A nanobody approaching this site meets several kinds of chemistry at once: a helix rich in charged side chains, a strand bearing greasy ones, and a loop with a histidine. Which side chains can cover the greasy parts while satisfying the polar ones? The target is a nucleotidyltransferase domain-containing protein from Bacteroidota, possibly just one domain of it.

Target sequence: MLIRPKDREKLIELISANIPEPVEVWAYGSRVNGAAHEASDIDLVIRSKDLRPVDWKAFTTLQQQIKDSNIPVLVDIKDWALLPATFHTEIKKQYEVFFSTLHPSPTEISRTGNIR

Starting nanobody: QVQLVETGGGLVQTGGSLRLSCKASGRLFRLLHFGWFRQAPGKERDFVAKIDNGGVITTYADSVKGRFTISRDNASNMVYLLMNNLKPEDTAVYYCAAVFYVPPDSTGASNFYYWGQGTQVTVSS

The predicted pose of the binder on its target:
């Protein structure tokens, strides 16, 4: 995916700070399919573990914080649960996992019996 | 900004052990997948091991499986590579690498975005 490292880090920081539940964030659109240029939009979608809508106040706050950031292009972030099925089908044709918090927190005390 | 610094390399005899360390800067450590790669003189950079951001899924190159162990410590922002039963063919510069996501079955260096400067490991006969 074509993106400046500092913009990627800022987006991940903002998303993880505002959305406390486990999610997987996908990137799609021109920055994933090779059609992007430096001014192209960044298209993201948040997918909660249960594919339910994330808290709308948290999502709205996140959108505002992204808008207030120094990222020089439009970042279009959507909630997967609020998209029609046809949109899901189109995104699944070509996407990249932007980041994920779907696994157990590393601070939880648990046996990691599948290490190796 | 994410920065990686390796330490712990050195000269060791065949059959010996070393532990490499990778210090990662920043608040995003817990979201990163980490890998170790190595490059011998005149060779391409080869996959050694990787660990997911939860510390649950580990993957090893066949050549090191059973001898090397990757681990992470979120409290100290450290990633480790414990290398036991070292062989002359393990001689290389070892690099710590990171990315925000890599599938479990993807082991190529092109899957990783952040890289350390490397640490030399030399295994003498």
């Amino acid at each position: 995916m074509l993106i400046r490292p500092k913009d990627r880090e800022k987006l991940i920081e903002l998303i993880s700070a505002n959305i406390p539940e486990p999610v997987e964030v996908w990137a799609y659109g021109s920055r994933v399919n090779g059609a992007a240029h430096e001014a192209s939009d960044i298209d993201l979608v948040i997918r909660s573990k249960d594919l339910r809508p994330v808290d709308w106040k948290a999502f709205t706050t996140l959108q505002q914080q992204i808008k207030d950031s120094n990222i020089p292009v439009l970042v279009d972030i959507k909630d997967w649960a609020l998209l029609p099925a046809t949109f899901h089908t189109e995104i699944k044709k070509q996407y990249e996992v932007f980041f994920s918090t779907l696994h157990p927190s590393p601070t939880e005390i648990s046996r990691t019996g599948n290490i190796r | 900004q994410v920065q990686l610094v390796e330490t712990g390399g050195g000269l060791v005899q065949t059959g010996g052990s070393l532990r490499l360390s990778c210090k990662a800067s920043g608040r995003l450590f817990r979201l990163l997948h980490f890998g170790w790669f190595r490059q011998a003189p005149g060779k391409e950079r080869d996959f050694v091991a990787k660990i997911d951001n939860g510390g649950v899924i580990t993957t090893y190159a066949d050549s090191v499986k059973g001898r090397f162990t990757i681990s992470r410590d979120n409290a100290s922002n450290m990633v480790y590579l414990l290398m036991n039963n070292l062989k002359p063919e393990d001689t290389a510069v070892y690099y710590c690498a990171a990315v925000f996501y890599v599938p479990p079955d993807s082991t190529g260096a092109s899957n990783f975005y952040y890289w350390g400067q490397g640490t030399q490991v030399t295994v003498s006969s």

All structures and effects on binding here are computed, not measured. Residues are numbered sequentially along each chain, not by an antibody scheme. Every change is made in the binder, on the running best, which is initially the starting design.

## Trial 1: positions 28 and 53

Problem: Will L to Y at position 28 (CDR1) and N to H at 53 (CDR2) let the binder engage the target more strongly?

Solution: No, far less strongly, the prediction says. L28 lies against target E9 and E13, while N53 hydrogen-bonds to target H103 and the backbone of target S100. The variant has no reliable docked position. Either bulkier replacement could be disrupting a close fit.

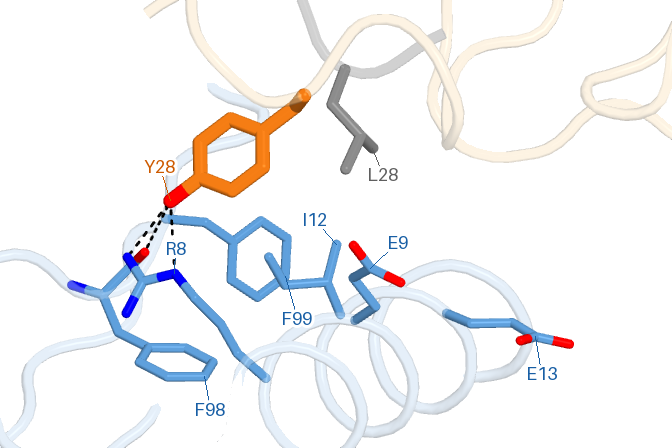
L to Y at 28 near target E9, I12 and E13, with the old side chain gray, the new one orange and target residues blue. In every panel, a dashed line is a polar contact in that particular model; the description keeps to bonds found in a majority of the models.

## Trial 2: position 31

Problem: Is L to V at position 31 (CDR1) an upgrade?

Solution: No, more of a predicted sidegrade. L31 only grazes target I12, S16 and T101. The binder shifts and the shorter valine rests against target F99, a natural hydrophobic partner, but with no clear gain. Leucine stays.

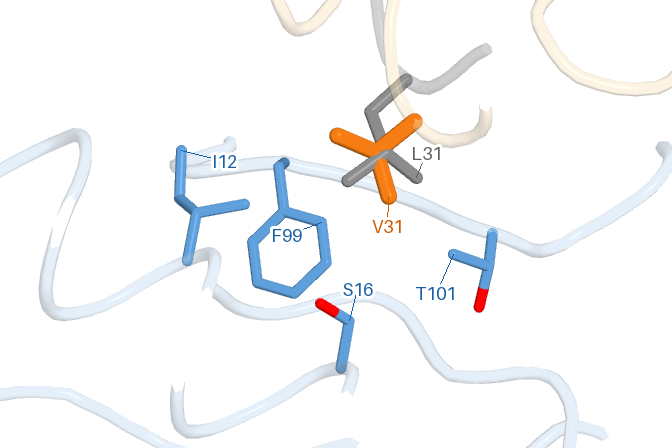
L to V at 31, with target I12, S16, F99 and T101.

## Trial 3: positions 58 and 101

Problem: With T to S at position 58 (CDR2) and Y to N at 101 (CDR3), would you expect a stronger or weaker binder?

Solution: Much weaker, as modelled, with no dependable pose. T58 has no lasting contact, whereas Y101 covers target V97. A small polar amide is a poor cover for valine, making it the likelier cause, though the changes are not separated.

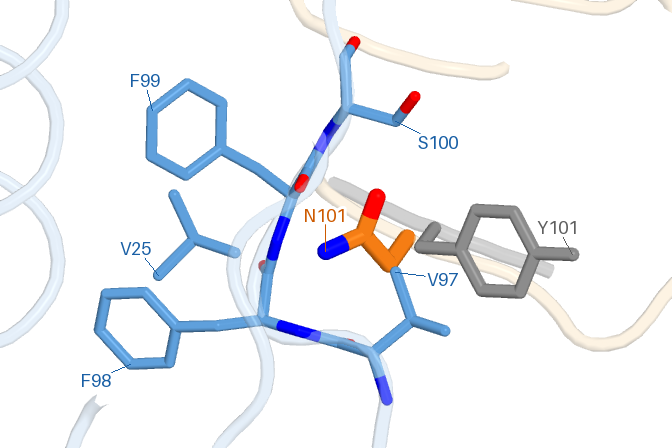
Y to N at 101, overlaid on the earlier pose, near target V97 to S100.

## Trial 4: positions 31 and 101

Problem: Would the binder bind better or worse after L to A at position 31 and Y to L at 101?

Solution: Far worse, apparently: the model cannot place it with confidence. Alanine shortens a side chain that only brushes the target. Leucine keeps position 101 greasy but lacks the flat ring that meets target V97, so hydrophobicity alone may not suffice.

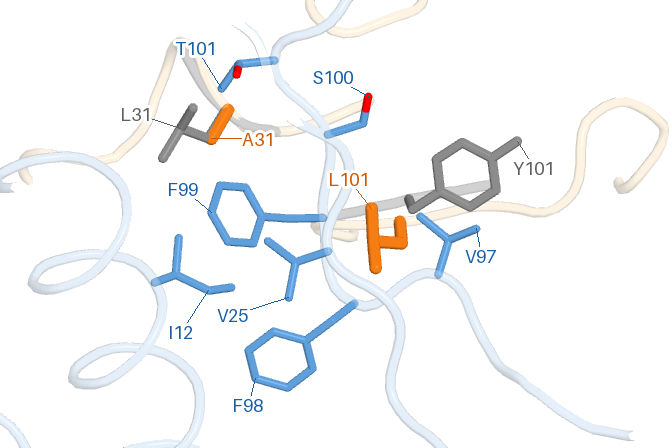
L to A at 31 and Y to L at 101, overlaid on the earlier pose, near target I12, V97 and F99.

## Trial 5: positions 54 and 101

Problem: Would G to K at position 54 (CDR2) and Y to I at 101 be a step backward?

Solution: Yes, predicted binding worsens sharply, and no convincing pose remains. Lysine puts a long, charged chain where glycine just reaches target H103, and isoleucine removes the ring from target V97. Either could be responsible.

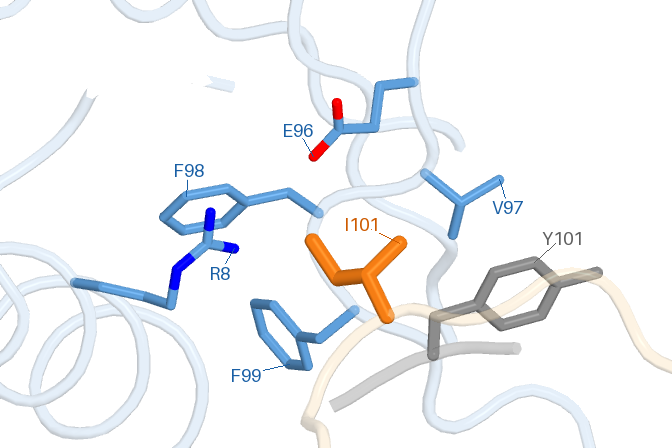
Y to I at 101, overlaid on the earlier pose, near target V97, F98 and F99.

## Trial 6: positions 30 and 55

Problem: Is the variant with R to Q at position 30 (CDR1) and G to V at 55 (CDR2) an upgrade or a downgrade?

Solution: A large predicted downgrade, with uncertain docking. Neither original residue holds a steady contact, so the contacts offer no explanation. Perhaps the loop needs a backbone bend that glycine allows and valine resists.

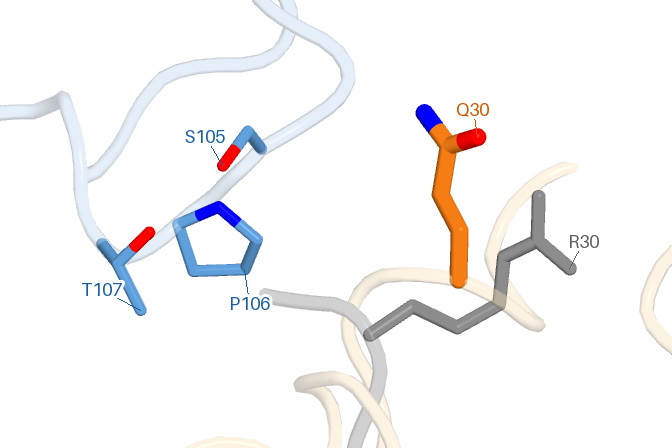
R to Q at 30, with target S105, P106 and T107.

## Trial 7: position 104

Problem: Will P to Y at position 104 (CDR3) let the binder engage the target more strongly?

Solution: Yes, more strongly in the model. The proline has no consistent partner, but tyrosine reaches target I109, plausibly burying hydrophobic surface under its ring. The pose also shifts, and binder L31 settles against target S16. This variant becomes the running best.

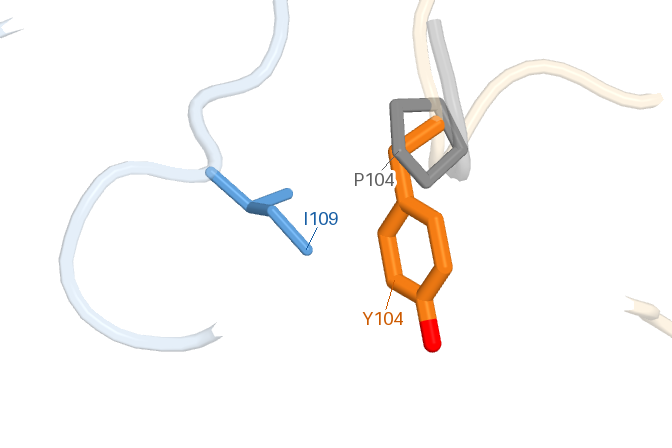
P to Y at 104 beside target I109, with the old binder overlaid on the new pose.

## Trial 8: position 30

Problem: Is R to H at position 30 an upgrade?

Solution: No, a computed sidegrade, so arginine stays. Neither residue steadily touches the target. Arginine appears dispensable, which hints that the valine was the trouble in trial 6, although glutamine is untested alone.

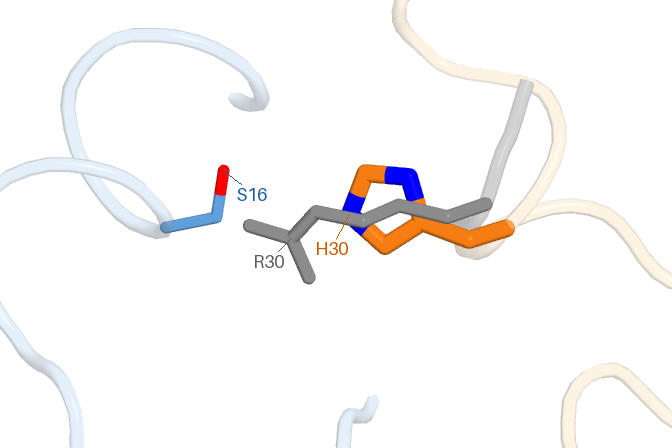
R to H at 30, with target S16.

## Trial 9: position 100

Problem: With F to D at position 100 (CDR3), would you expect a stronger or weaker binder?

Solution: Far weaker, by prediction. F100 nestles against target R8, E9 and I12, and with aspartate the binder finds no trustworthy pose. The likely cost is losing a broad nonpolar ring while placing negative charge near target E9.

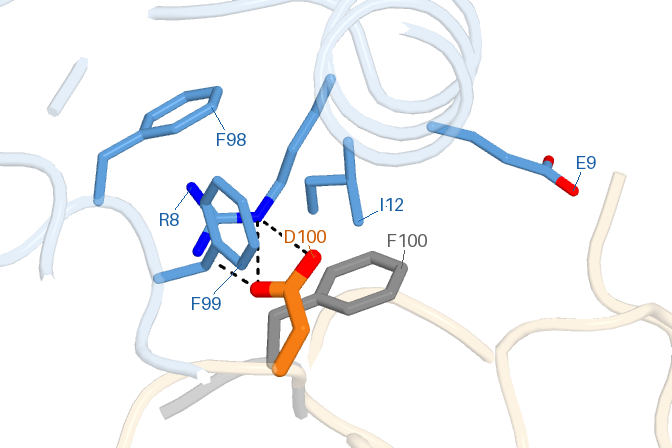
F to D at 100, with target R8, E9, I12, F98 and F99.

## Trial 10: positions 101 and 114

Problem: Would the binder bind better or worse after Y to V at position 101 and Y to T at 114, both in CDR3?

Solution: Much worse, the model suggests, and its placement becomes unreliable. Small branched side chains replace both the ring on target V97 and the tyrosine that hydrogen-bonds to target E9. This fits a need for a ring at 101 without isolating it.

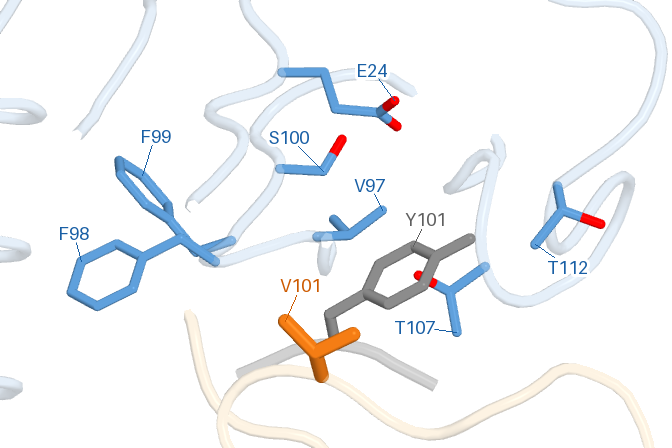
Y to V at 101, near target E24 and V97 to S100.

## Trial 11: positions 54 and 99

Problem: Would G to S at position 54 and V to A at 99 (CDR3) be a step backward?

Solution: No, a predicted step forward. Serine sits against target H103, which glycine hardly reaches, while position 99 has no steady contact before or after. Binder Y113 gains contact with target R8, and binder L31 leaves target S16. A snugger CDR2 or a resettled CDR3 could explain the gain. Both changes join the running best.

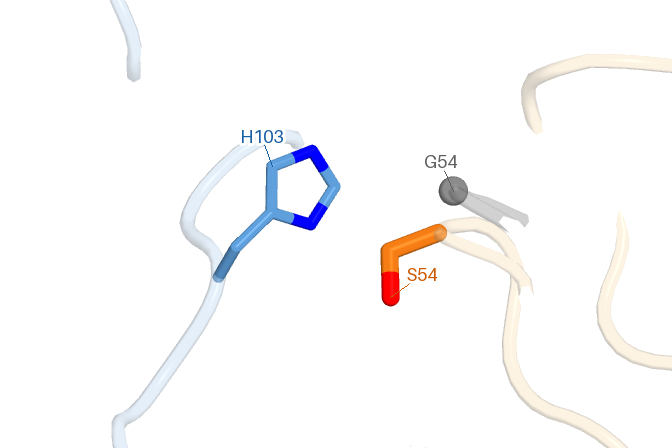
G to S at 54, with target H103.

## Trial 12: positions 28 and 54

Problem: Is the variant with L to M at position 28 and S to N at 54 an upgrade or a downgrade?

Solution: A downgrade, as computed. Methionine keeps target E9 and E13 and adds I12, while asparagine stays against target H103 and adds a hydrogen bond to it. These gains do not explain the result: more contacts need not mean a better fit.

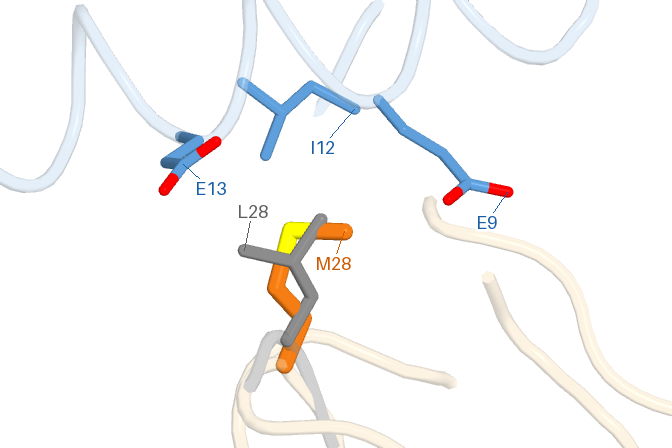
L to M at 28, with target E9, I12 and E13.

## Trial 13: position 103

Problem: Will P to D at position 103 (CDR3) let the binder engage the target more strongly?

Solution: No, predicted engagement falls steeply, leaving no credible pose. The proline only skims target G113 and N114, too little to account for this. Its rigid ring may hold CDR3 in shape, or the new charge may be unwelcome.

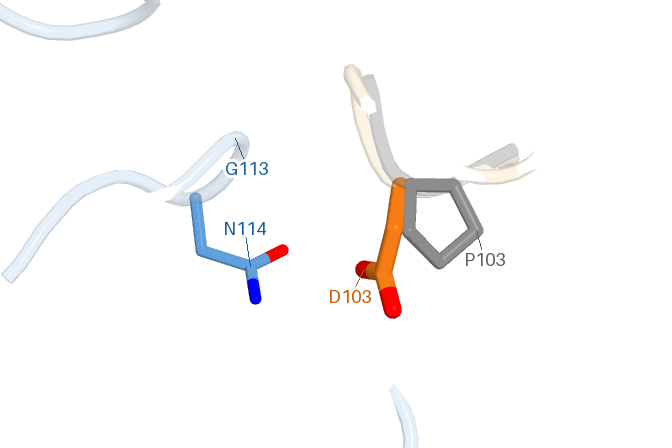
P to D at 103, overlaid on the earlier pose, near target G113 and N114.

## Trial 14: position 56

Problem: Is V to G at position 56 (CDR2) an upgrade?

Solution: No, predicted binding is comparable. Neither residue keeps a target contact, which probably explains the tolerance. Binder Y104 loses a contact with target G113 at no evident cost. Valine stays.

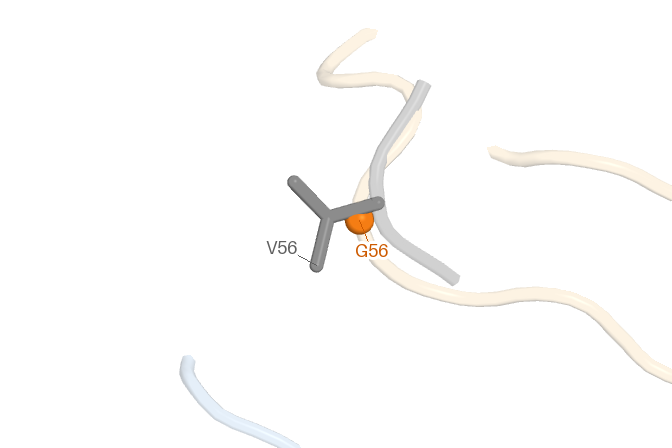
V to G at 56, with no target residue close enough to draw.

## Trial 15: positions 107 and 114

Problem: With T to N at position 107 (CDR3) and Y to L at 114, would you expect a stronger or weaker binder?

Solution: Stronger, according to the model. Position 107 has no regular partner either way, and leucine gives up the tyrosine's hydrogen bond to target E9 without replacing it. The contacts leave the gain unexplained, but that bond is evidently expendable here. Both changes enter the running best.

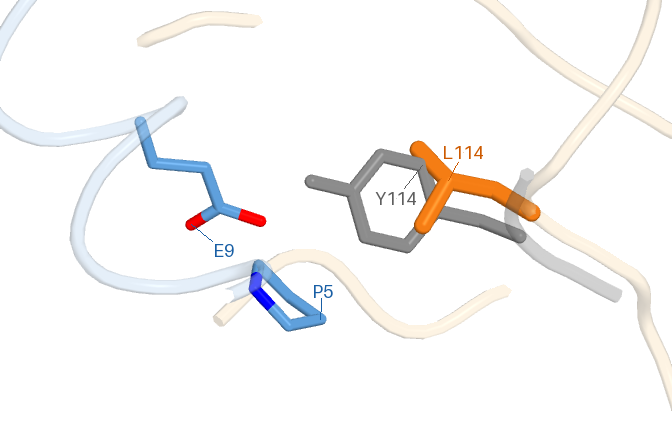
Y to L at 114, with target P5 and E9.

## Trial 16: position 100

Problem: Would the binder bind better or worse after F to H at position 100?

Solution: Far worse, by prediction. Histidine retains target I12 but loses R8 and E9. Together with the aspartate result, this suggests that the spot needs a large nonpolar ring, and that a smaller polar one falls short.

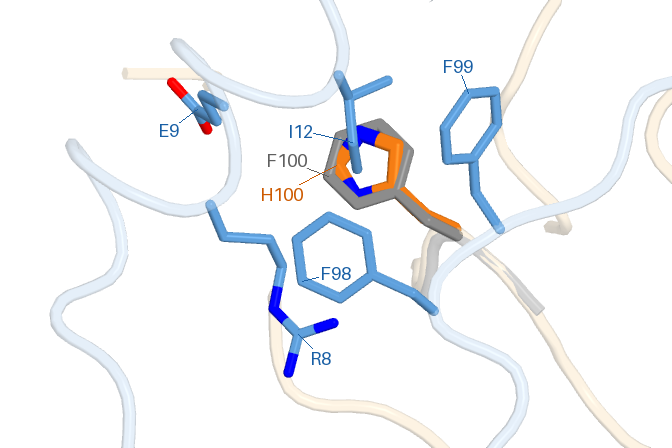
F to H at 100, with target R8, E9, I12, F98 and F99.

## Trial 17: position 101

Problem: Would Y to H at position 101 be a step backward?

Solution: Yes, modelled binding worsens. Tyrosine in the running best touches target V97 and S100, while histidine keeps only V97. The pose survives, unlike in the paired variants with no ring here, so a ring probably helps, and the larger one fits better.

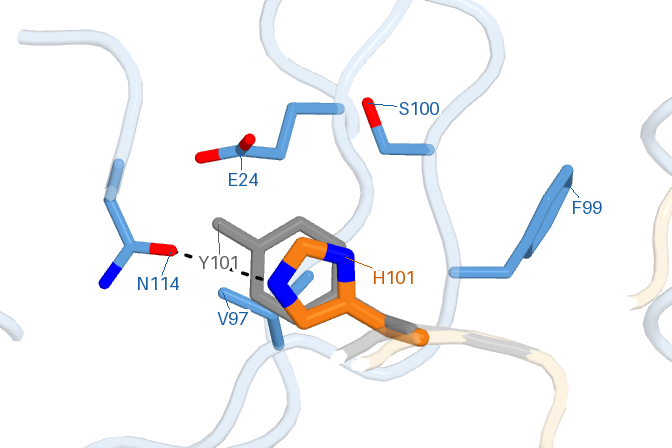
Y to H at 101, with target E24, V97, F99, S100 and N114.

## What this target wants

The best design overall comes from trial 15. It carries G to S at 54, V to A at 99, P to Y at 104, T to N at 107 and Y to L at 114, and is predicted to bind far better than the start, with a confidently modelled interface.

Final nanobody: QVQLVETGGGLVQTGGSLRLSCKASGRLFRLLHFGWFRQAPGKERDFVAKIDNSGVITTYADSVKGRFTISRDNASNMVYLLMNNLKPEDTAVYYCAAAFYVPYDSNGASNFYLWGQGTQVTVSS

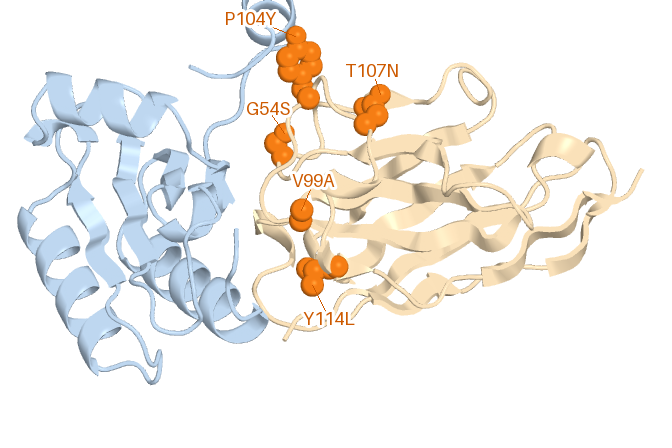
The final complex, with the target pale blue, the binder pale orange and side chains that differ from the start as orange spheres.

The predictions favor three large aromatics in the binder's CDR3: F100 against target R8, E9 and I12, Y101 over target V97 and S100, and Y104 on target I109 and G113. Each outperforms the alternatives tried there.

Around them, the favored design keeps binder L28 against target E9 and E13, binder N53 bonded to the backbone of target S100, and a small serine at 54 beside target H103, though these were only varied in pairs. Other contacts are never tested by a change. Binder R27 forms a salt bridge with target E13, the backbone of binder Q1 and V2 bonds to target E9, binder I57 rests on target P106 and I109, and binder Y113 lies against target R8.

The predictions argue against smaller or more polar side chains at binder positions 100 and 101, and against aspartate in place of P103. More tentatively, they discourage extra bulk at 28 and 53 to 55. Positions 30, 31 and 56 each tolerate a single change, and the hydrogen bond from 114 need not be preserved.